# Fitting a minibinder to an Hpt domain protein

How do you cover an oily patch that has charges all around it? This site on an Hpt domain protein mixes flexible methionines, which favor burial, with arginines, which need water or a polar partner. A 92-residue minibinder has to accommodate both.

Target: MCSRFLELGKFLIEPNFMIQTNPTGSPVIDREQLLARMLGSAAMAGRMLNRFVENSVSECDLLESAIRLGDRESIRSLAHRHRGTAQTMASEPIAKVAEMLESDAAQAQTSQQLDLLDQLRSLHRDIEKYVSAEFPQSPPTVESHGEKS

Starting binder: SLRGMIDEKVRRIAELLREIADEMVDSPDFHFLQLLAQVIEDDKEHREEWLKIFRHGVRELLEEVEDPEIRRVLEEILKNAEEAIELAKRMN

Structure prediction before any mutation:
Amino acid sequence: MCSRFLELGKFLIEPNFMIQTNPTGSPVIDREQLLARMLGSAAMAGRMLNRFVENSVSECDLLESAIRLGDRESIRSLAHRHRGTAQTMASEPIAKVAEMLESDAAQAQTSQQLDLLDQLRSLHRDIEKYVSAEFPQSPPTVESHGEKS
Amino acid sequence: SLRGMIDEKVRRIAELLREIADEMVDSPDFHFLQLLAQVIEDDKEHREEWLKIFRHGVRELLEEVEDPEIRRVLEEILKNAEEAIELAKRMN
Repeated sequence: MCSRFLELGKFLIEPNFMIQTNPTGSPVIDREQLLARMLGSAAMAGRMLNRFVENSVSECDLLESAIRLGDRESIRSLAHRHRGTAQTMASEPIAKVAEMLESDAAQAQTSQQLDLLDQLRSLHRDIEKYVSAEFPQSPPTVESHGEKS
Repeated sequence: SLRGMIDEKVRRIAELLREIADEMVDSPDFHFLQLLAQVIEDDKEHREEWLKIFRHGVRELLEEVEDPEIRRVLEEILKNAEEAIELAKRMN
């Protein structure tokens, strides 16, 4: 829907704010494909997605370290693994970004790689929102180490 | 105890999966099994359901794999998963 800036007086508002519309081309998760892999269990799908999001934090941190060190073999290897996991989670958008990190590892500039990593992190935040909306009874379990959140 | 026996089967499954990781790294079906094995270790409350999903995934992967050495390991994984499911049913 139109923003309130557009309603109040588009002549005085920055003319290109409409360019920032939500890109709705590909769903972040293909729900039907994921459910089929989970034998129809929405509860188990939600738990698996929560783990995917949880694992992504450390995997993205490892990717960042490898990018900043210029360790192109590690970038390729980490991205390769992340692409495979994203495919099992039925996340085409994440698989695509991970594939770009993997295929460009040998030649991409650090700034381009960090840009792709930011996209990857943003997509994982989108999955976190998706899980909260579609599987509200699947929070992460934090029984280890005695800390409570 | 039944829980301890299931724990041993789950640990054996994880060990066997590590034996074949290099040849299956590009297969989403294999990556799925690796992730499930971690979840099965952590989510003991839903182990029977996870193990049934895992068993199905192993059966599907066996339909794709032709290498006799990899098939032998997958069949041992399947046996451990089936035994763990039977033990988990006894706990209910």

All structures and binding outcomes here are computed by a model, not measured in an experiment. At each step, a script mutates the parent sequence, meaning the best design so far.

## Step 1: F32Y and D43Q

Binder F32, in helix 2, rests against target R37, M38 and T88, while loop residue D43 grazes target R47. Would the modelled binder hold more firmly with F32Y and D43Q?

Prediction: No, less firmly. Y32 trades target R37 for M48, and Q43 leans on R47. The added hydroxyl may suit this oily spot poorly, though either mutation could be responsible. Neither is kept.

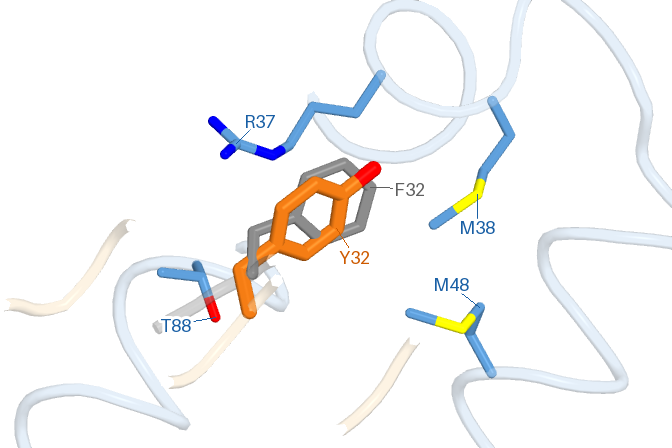
F32Y, with the old side chain gray, the new one orange, and target R37, M38, M48 and T88 blue. Each close-up shows one of several predicted models, with close polar atoms joined by dashes; only those that persist from model to model count as bonds in the text.

## Step 2: V25P and H31Y

Binder loop residue V25 has no lasting contact, and H31 in helix 2 brushes target G84 and T88. What would you expect from V25P with H31Y?

Prediction: Expect roughly unchanged binding. Y31 settles against G84, suggesting room for a larger ring but little reward. The parent sequence stays.

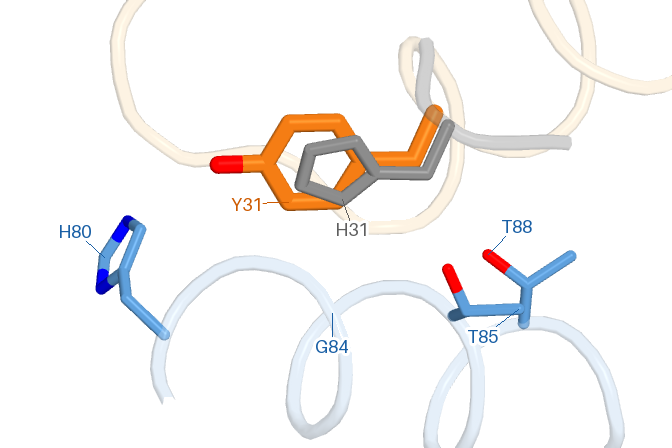
H31Y beside target H80, G84, T85 and T88.

## Step 3: K52A and I53L

In binder helix 3, K52 skims target L39, and I53 nestles among M38, L39 and M44. Weaker or stronger in the model: the binder with K52A and I53L?

Prediction: Much weaker. L53 reaches the same residues and A52 none, but the binder shifts. Leucine branches farther from the backbone than isoleucine, which may spoil the fit. Both mutations are dropped.

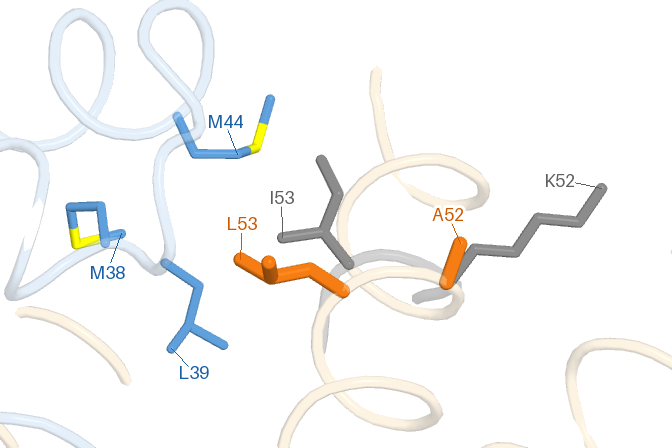
I53L and K52A with target M38, L39 and M44.

## Step 4: W50Y and K52I

Binder W50, in helix 3, spans target M44, R47 and M48, while K52 grazes L39. Do W50Y and K52I change predicted binding at all?

Prediction: Yes, they weaken it. Y50 keeps only M44, and I52 has no steady partner. A polar hydroxyl near methionines could be costly, though the two mutations' effects cannot be separated. The parent sequence stands.

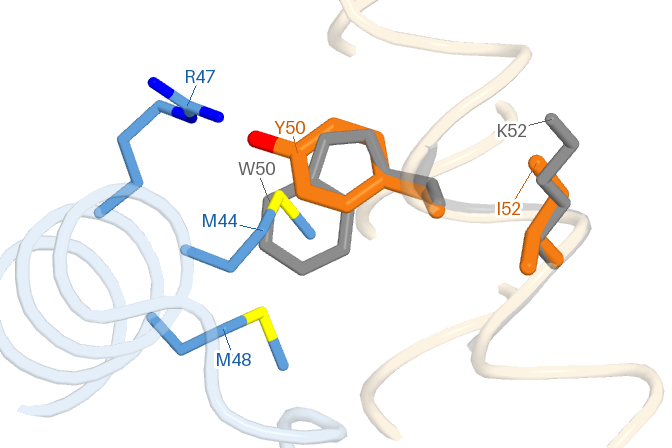
W50Y and K52I with target M44, R47 and M48.

## Step 5: V39Y and H46V

Binder V39, in helix 2, meets target M48 and R51. Loop residue H46 touches target M44 and hydrogen-bonds to R47. Would V39Y with H46V give a firmer modelled hold?

Prediction: No, a far looser one. The model cannot place this variant reliably, and it is discarded. Tyrosine may crowd the interface, and valine cannot supply histidine's hydrogen bond.

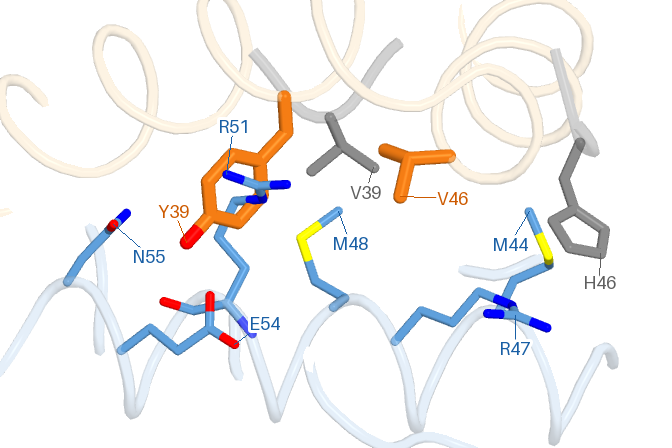
V39Y and H46V overlaid on the parent's pose, near target M44, R47, M48 and R51.

## Step 6: D43E and K52M

Binder D43 and K52 make only glancing contact with target R47 and L39, respectively. What should we expect from D43E and K52M?

Prediction: Expect about the same binding. E43 keeps the charge and still just brushes R47, while M52 finds no lasting partner. Both positions seem peripheral, and neither mutation carries forward.

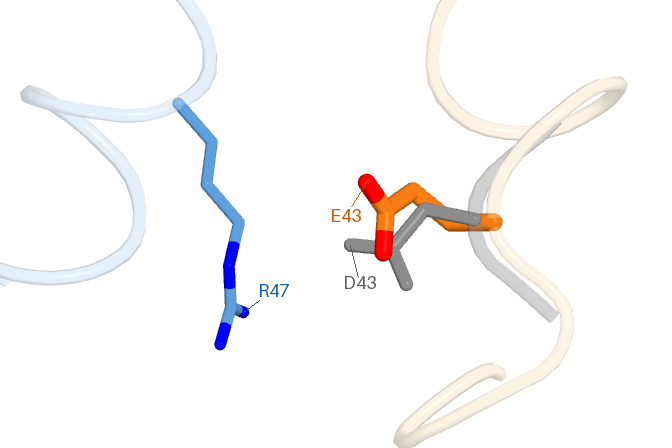
D43E beside target R47.

## Step 7: V39I and D43T

Binder V39 lies against target M48 and R51, with D43 at the edge of R47. Weaker or stronger, as computed: V39I with D43T?

Prediction: Neither. I39 keeps both partners, and T43 lets go of R47. One extra carbon at position 39 appears tolerable. The parent sequence is unchanged.

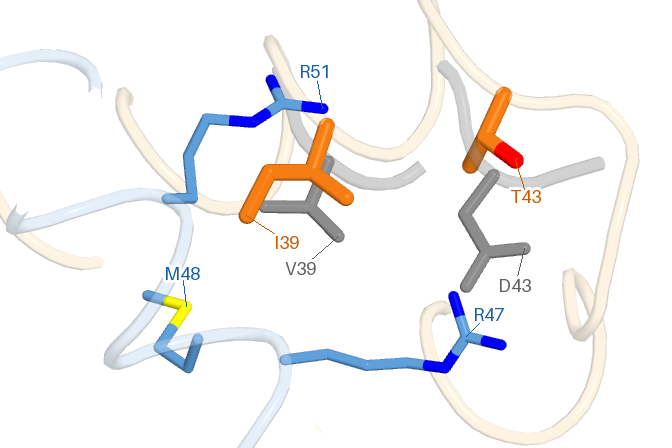
V39I and D43T with target R47, M48 and R51.

## Step 8: D26L and L36F

Binder loop residue D26 hydrogen-bonds to target H80, and L36 in helix 2 touches target M48. Do D26L and L36F affect predicted binding?

Prediction: Yes, they weaken it. L26 loses the hydrogen bond, while F36 reaches M38 as well as M48. The lost bond or the added bulk could explain the result. Neither mutation stays.

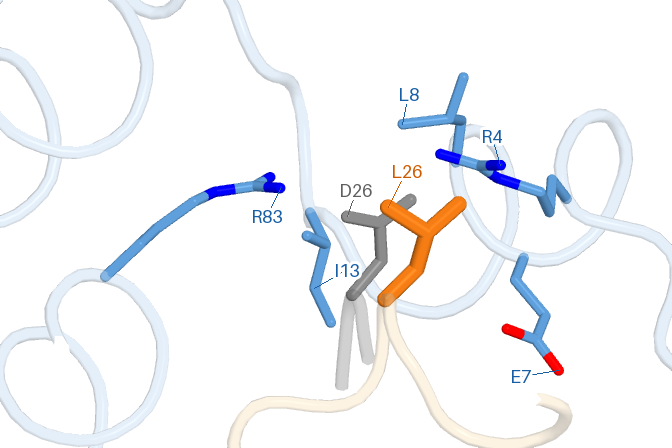
D26L with target R4, E7, L8, I13 and R83.

## Step 9: F32W and I53Y

Binder F32 contacts target R37, M38 and T88, while I53 contacts M38, L39 and M44. Would the modelled binder grip more firmly with F32W and I53Y?

Prediction: No, far less firmly. The binder moves, and W32 retains only T88, although Y53 adds a hydrogen bond to the backbone of target R37. The larger rings may prevent close seating. Both are dropped.

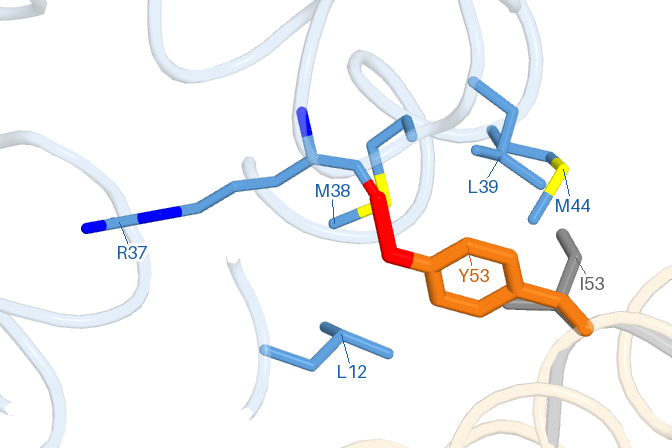
I53Y with target R37, M38, L39 and M44.

## Step 10: I53L and H56N

In binder helix 3, I53 and H56 share target L39, and I53 also meets M38 and M44. What would you expect from I53L with H56N?

Prediction: Expect much weaker binding. L53 loses M38, N56 loses L39, and the displaced binder picks up target F5 and L8. I53L has now accompanied two large setbacks, which implicates it without isolating it. The parent sequence remains.

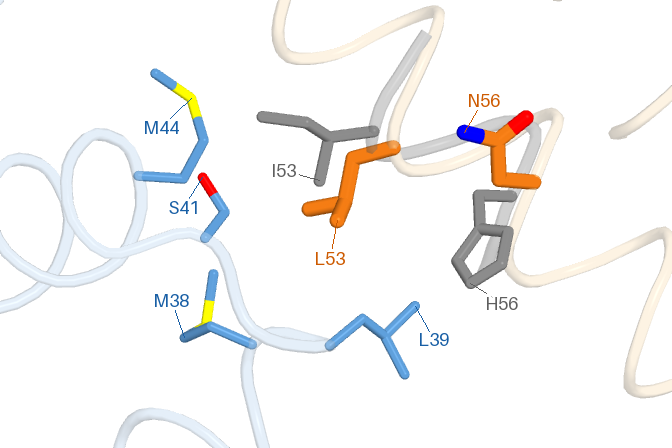
I53L and H56N with target M38, L39, S41 and M44.

## Step 11: F32A and E49Y

Binder F32 sits among target R37, M38 and T88, and E49 in helix 3 lies along target M44. Weaker or stronger in the model: F32A with E49Y?

Prediction: Far weaker. No dependable arrangement emerges, and the pair is discarded. Removing the ring plausibly hollows out the interface, though E49Y may contribute.

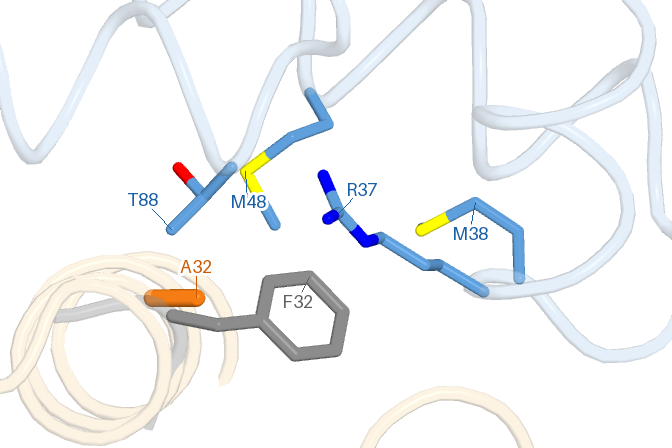
F32A overlaid on the parent's pose, with target R37, M38, M48 and T88.

## Step 12: L36F and D42P

In binder helix 2, L36 touches target M48, and D42 forms a salt bridge with target R51. Do L36F and D42P do anything to computed binding?

Prediction: Yes, they weaken it greatly. F36 still meets M48, but the bridge disappears and the binder shifts. Proline removes the charge and may also distort the helix. Neither mutation is kept.

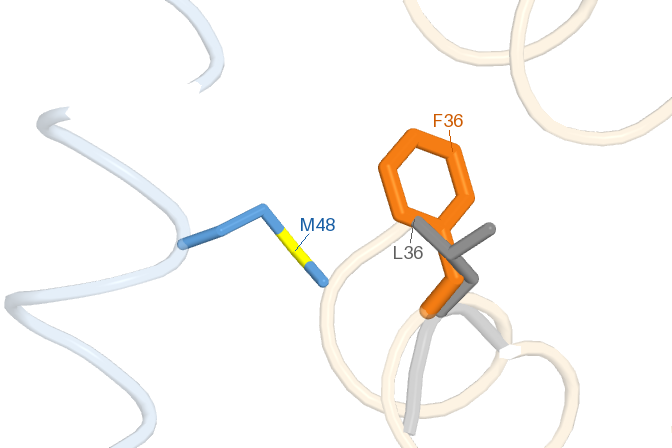
L36F beside target M48.

## Step 13: D29L and W50L

Binder D29, in helix 2, has no steady partner, while W50 covers target M44, R47 and M48. Would the modelled binder hold more firmly with D29L and W50L?

Prediction: Yes, more firmly, and this becomes the parent sequence. L29 grazes target T88, and L50 keeps only M44. Elsewhere, binder P28, H31 and F32 gain target G84, R81 and M48, respectively.

Tyrosine at position 50 also keeps only M44, in a variant that fares worse, so shrinking the side chain is not explanation enough. Compact, nonpolar leucine may let helix 2 settle, or D29L may supply the benefit.

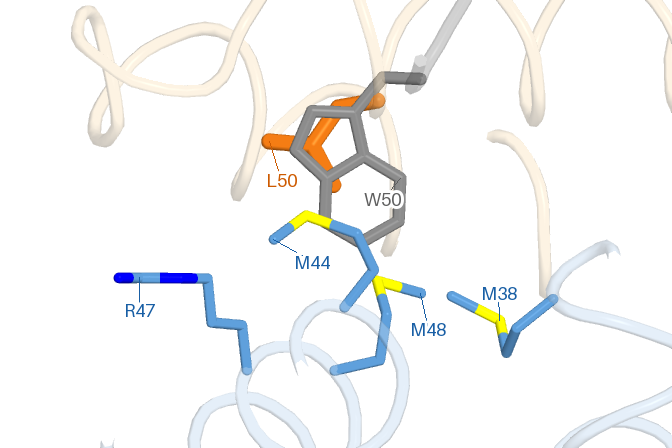
W50L with target M38, M44, R47 and M48.

## Step 14: V25G and F32T

Binder V25 now makes a backbone hydrogen bond to target H80, and F32 touches R37, M38, M48, T88 and M89. What should we expect from V25G and F32T?

Prediction: Expect far weaker binding. The model finds no convincing placement. Threonine is probably too small and polar to replace the ring, and glycine may loosen the loop. Both are dropped.

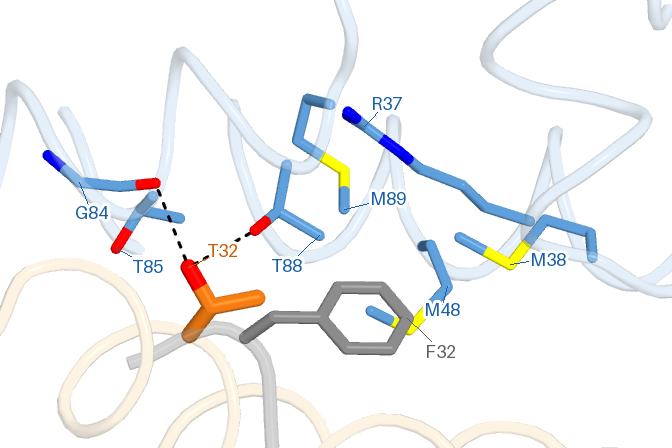
F32T with target R37, M38, M48, T88 and M89.

## Step 15: R18E and L36A

Binder R18, in helix 1, makes no lasting target contact, while L36 rests on target M48. Weaker or stronger, as computed: R18E with L36A?

Prediction: Stronger, and both mutations are kept. A36 still touches M48, and E18 has no steady partner. Alanine may give the methionine room, or added negative charge may suit this arginine-rich site. The contacts do not settle it.

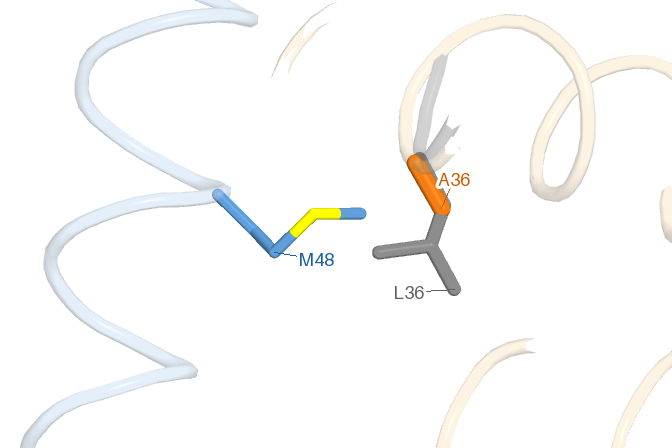
L36A beside target M48.

## The resulting design

The best design carries R18E, D29L, L36A and W50L, and is predicted to bind far better than the start, with a confidently modelled interface.

Final binder: SLRGMIDEKVRRIAELLEEIADEMVDSPLFHFLQLAAQVIEDDKEHREELLKIFRHGVRELLEEVEDPEIRRVLEEILKNAEEAIELAKRMN

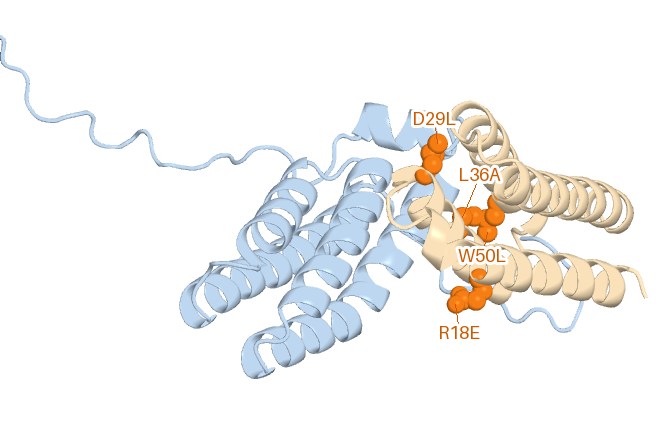
The whole final complex, with the target pale blue, the binder pale orange and mutated side chains as orange spheres.

## What this target wants

The predictions favor a closely fitted nonpolar center. Binder F32, L35, V39 and I53 cover the target's methionines, with phenylalanine preferred at 32, isoleucine at 53, and valine or isoleucine at 39. Beside them, the best design uses modest side chains, A36 and L50.

Around that center, the model favors polar partners. Binder D42, D43 and E60 form salt bridges with target R51, R47 and R37, respectively. Hydrogen bonds join binder D26 to target H80, Q38 to R51 and N55, and H46 to R47.

Mutations come in pairs here, so lessons about single positions are inferences. Still, the predictions argue against replacing F32 or I53, putting aromatic rings at 36 or 39, placing proline at 42, or stripping the polar groups from 26 and 46.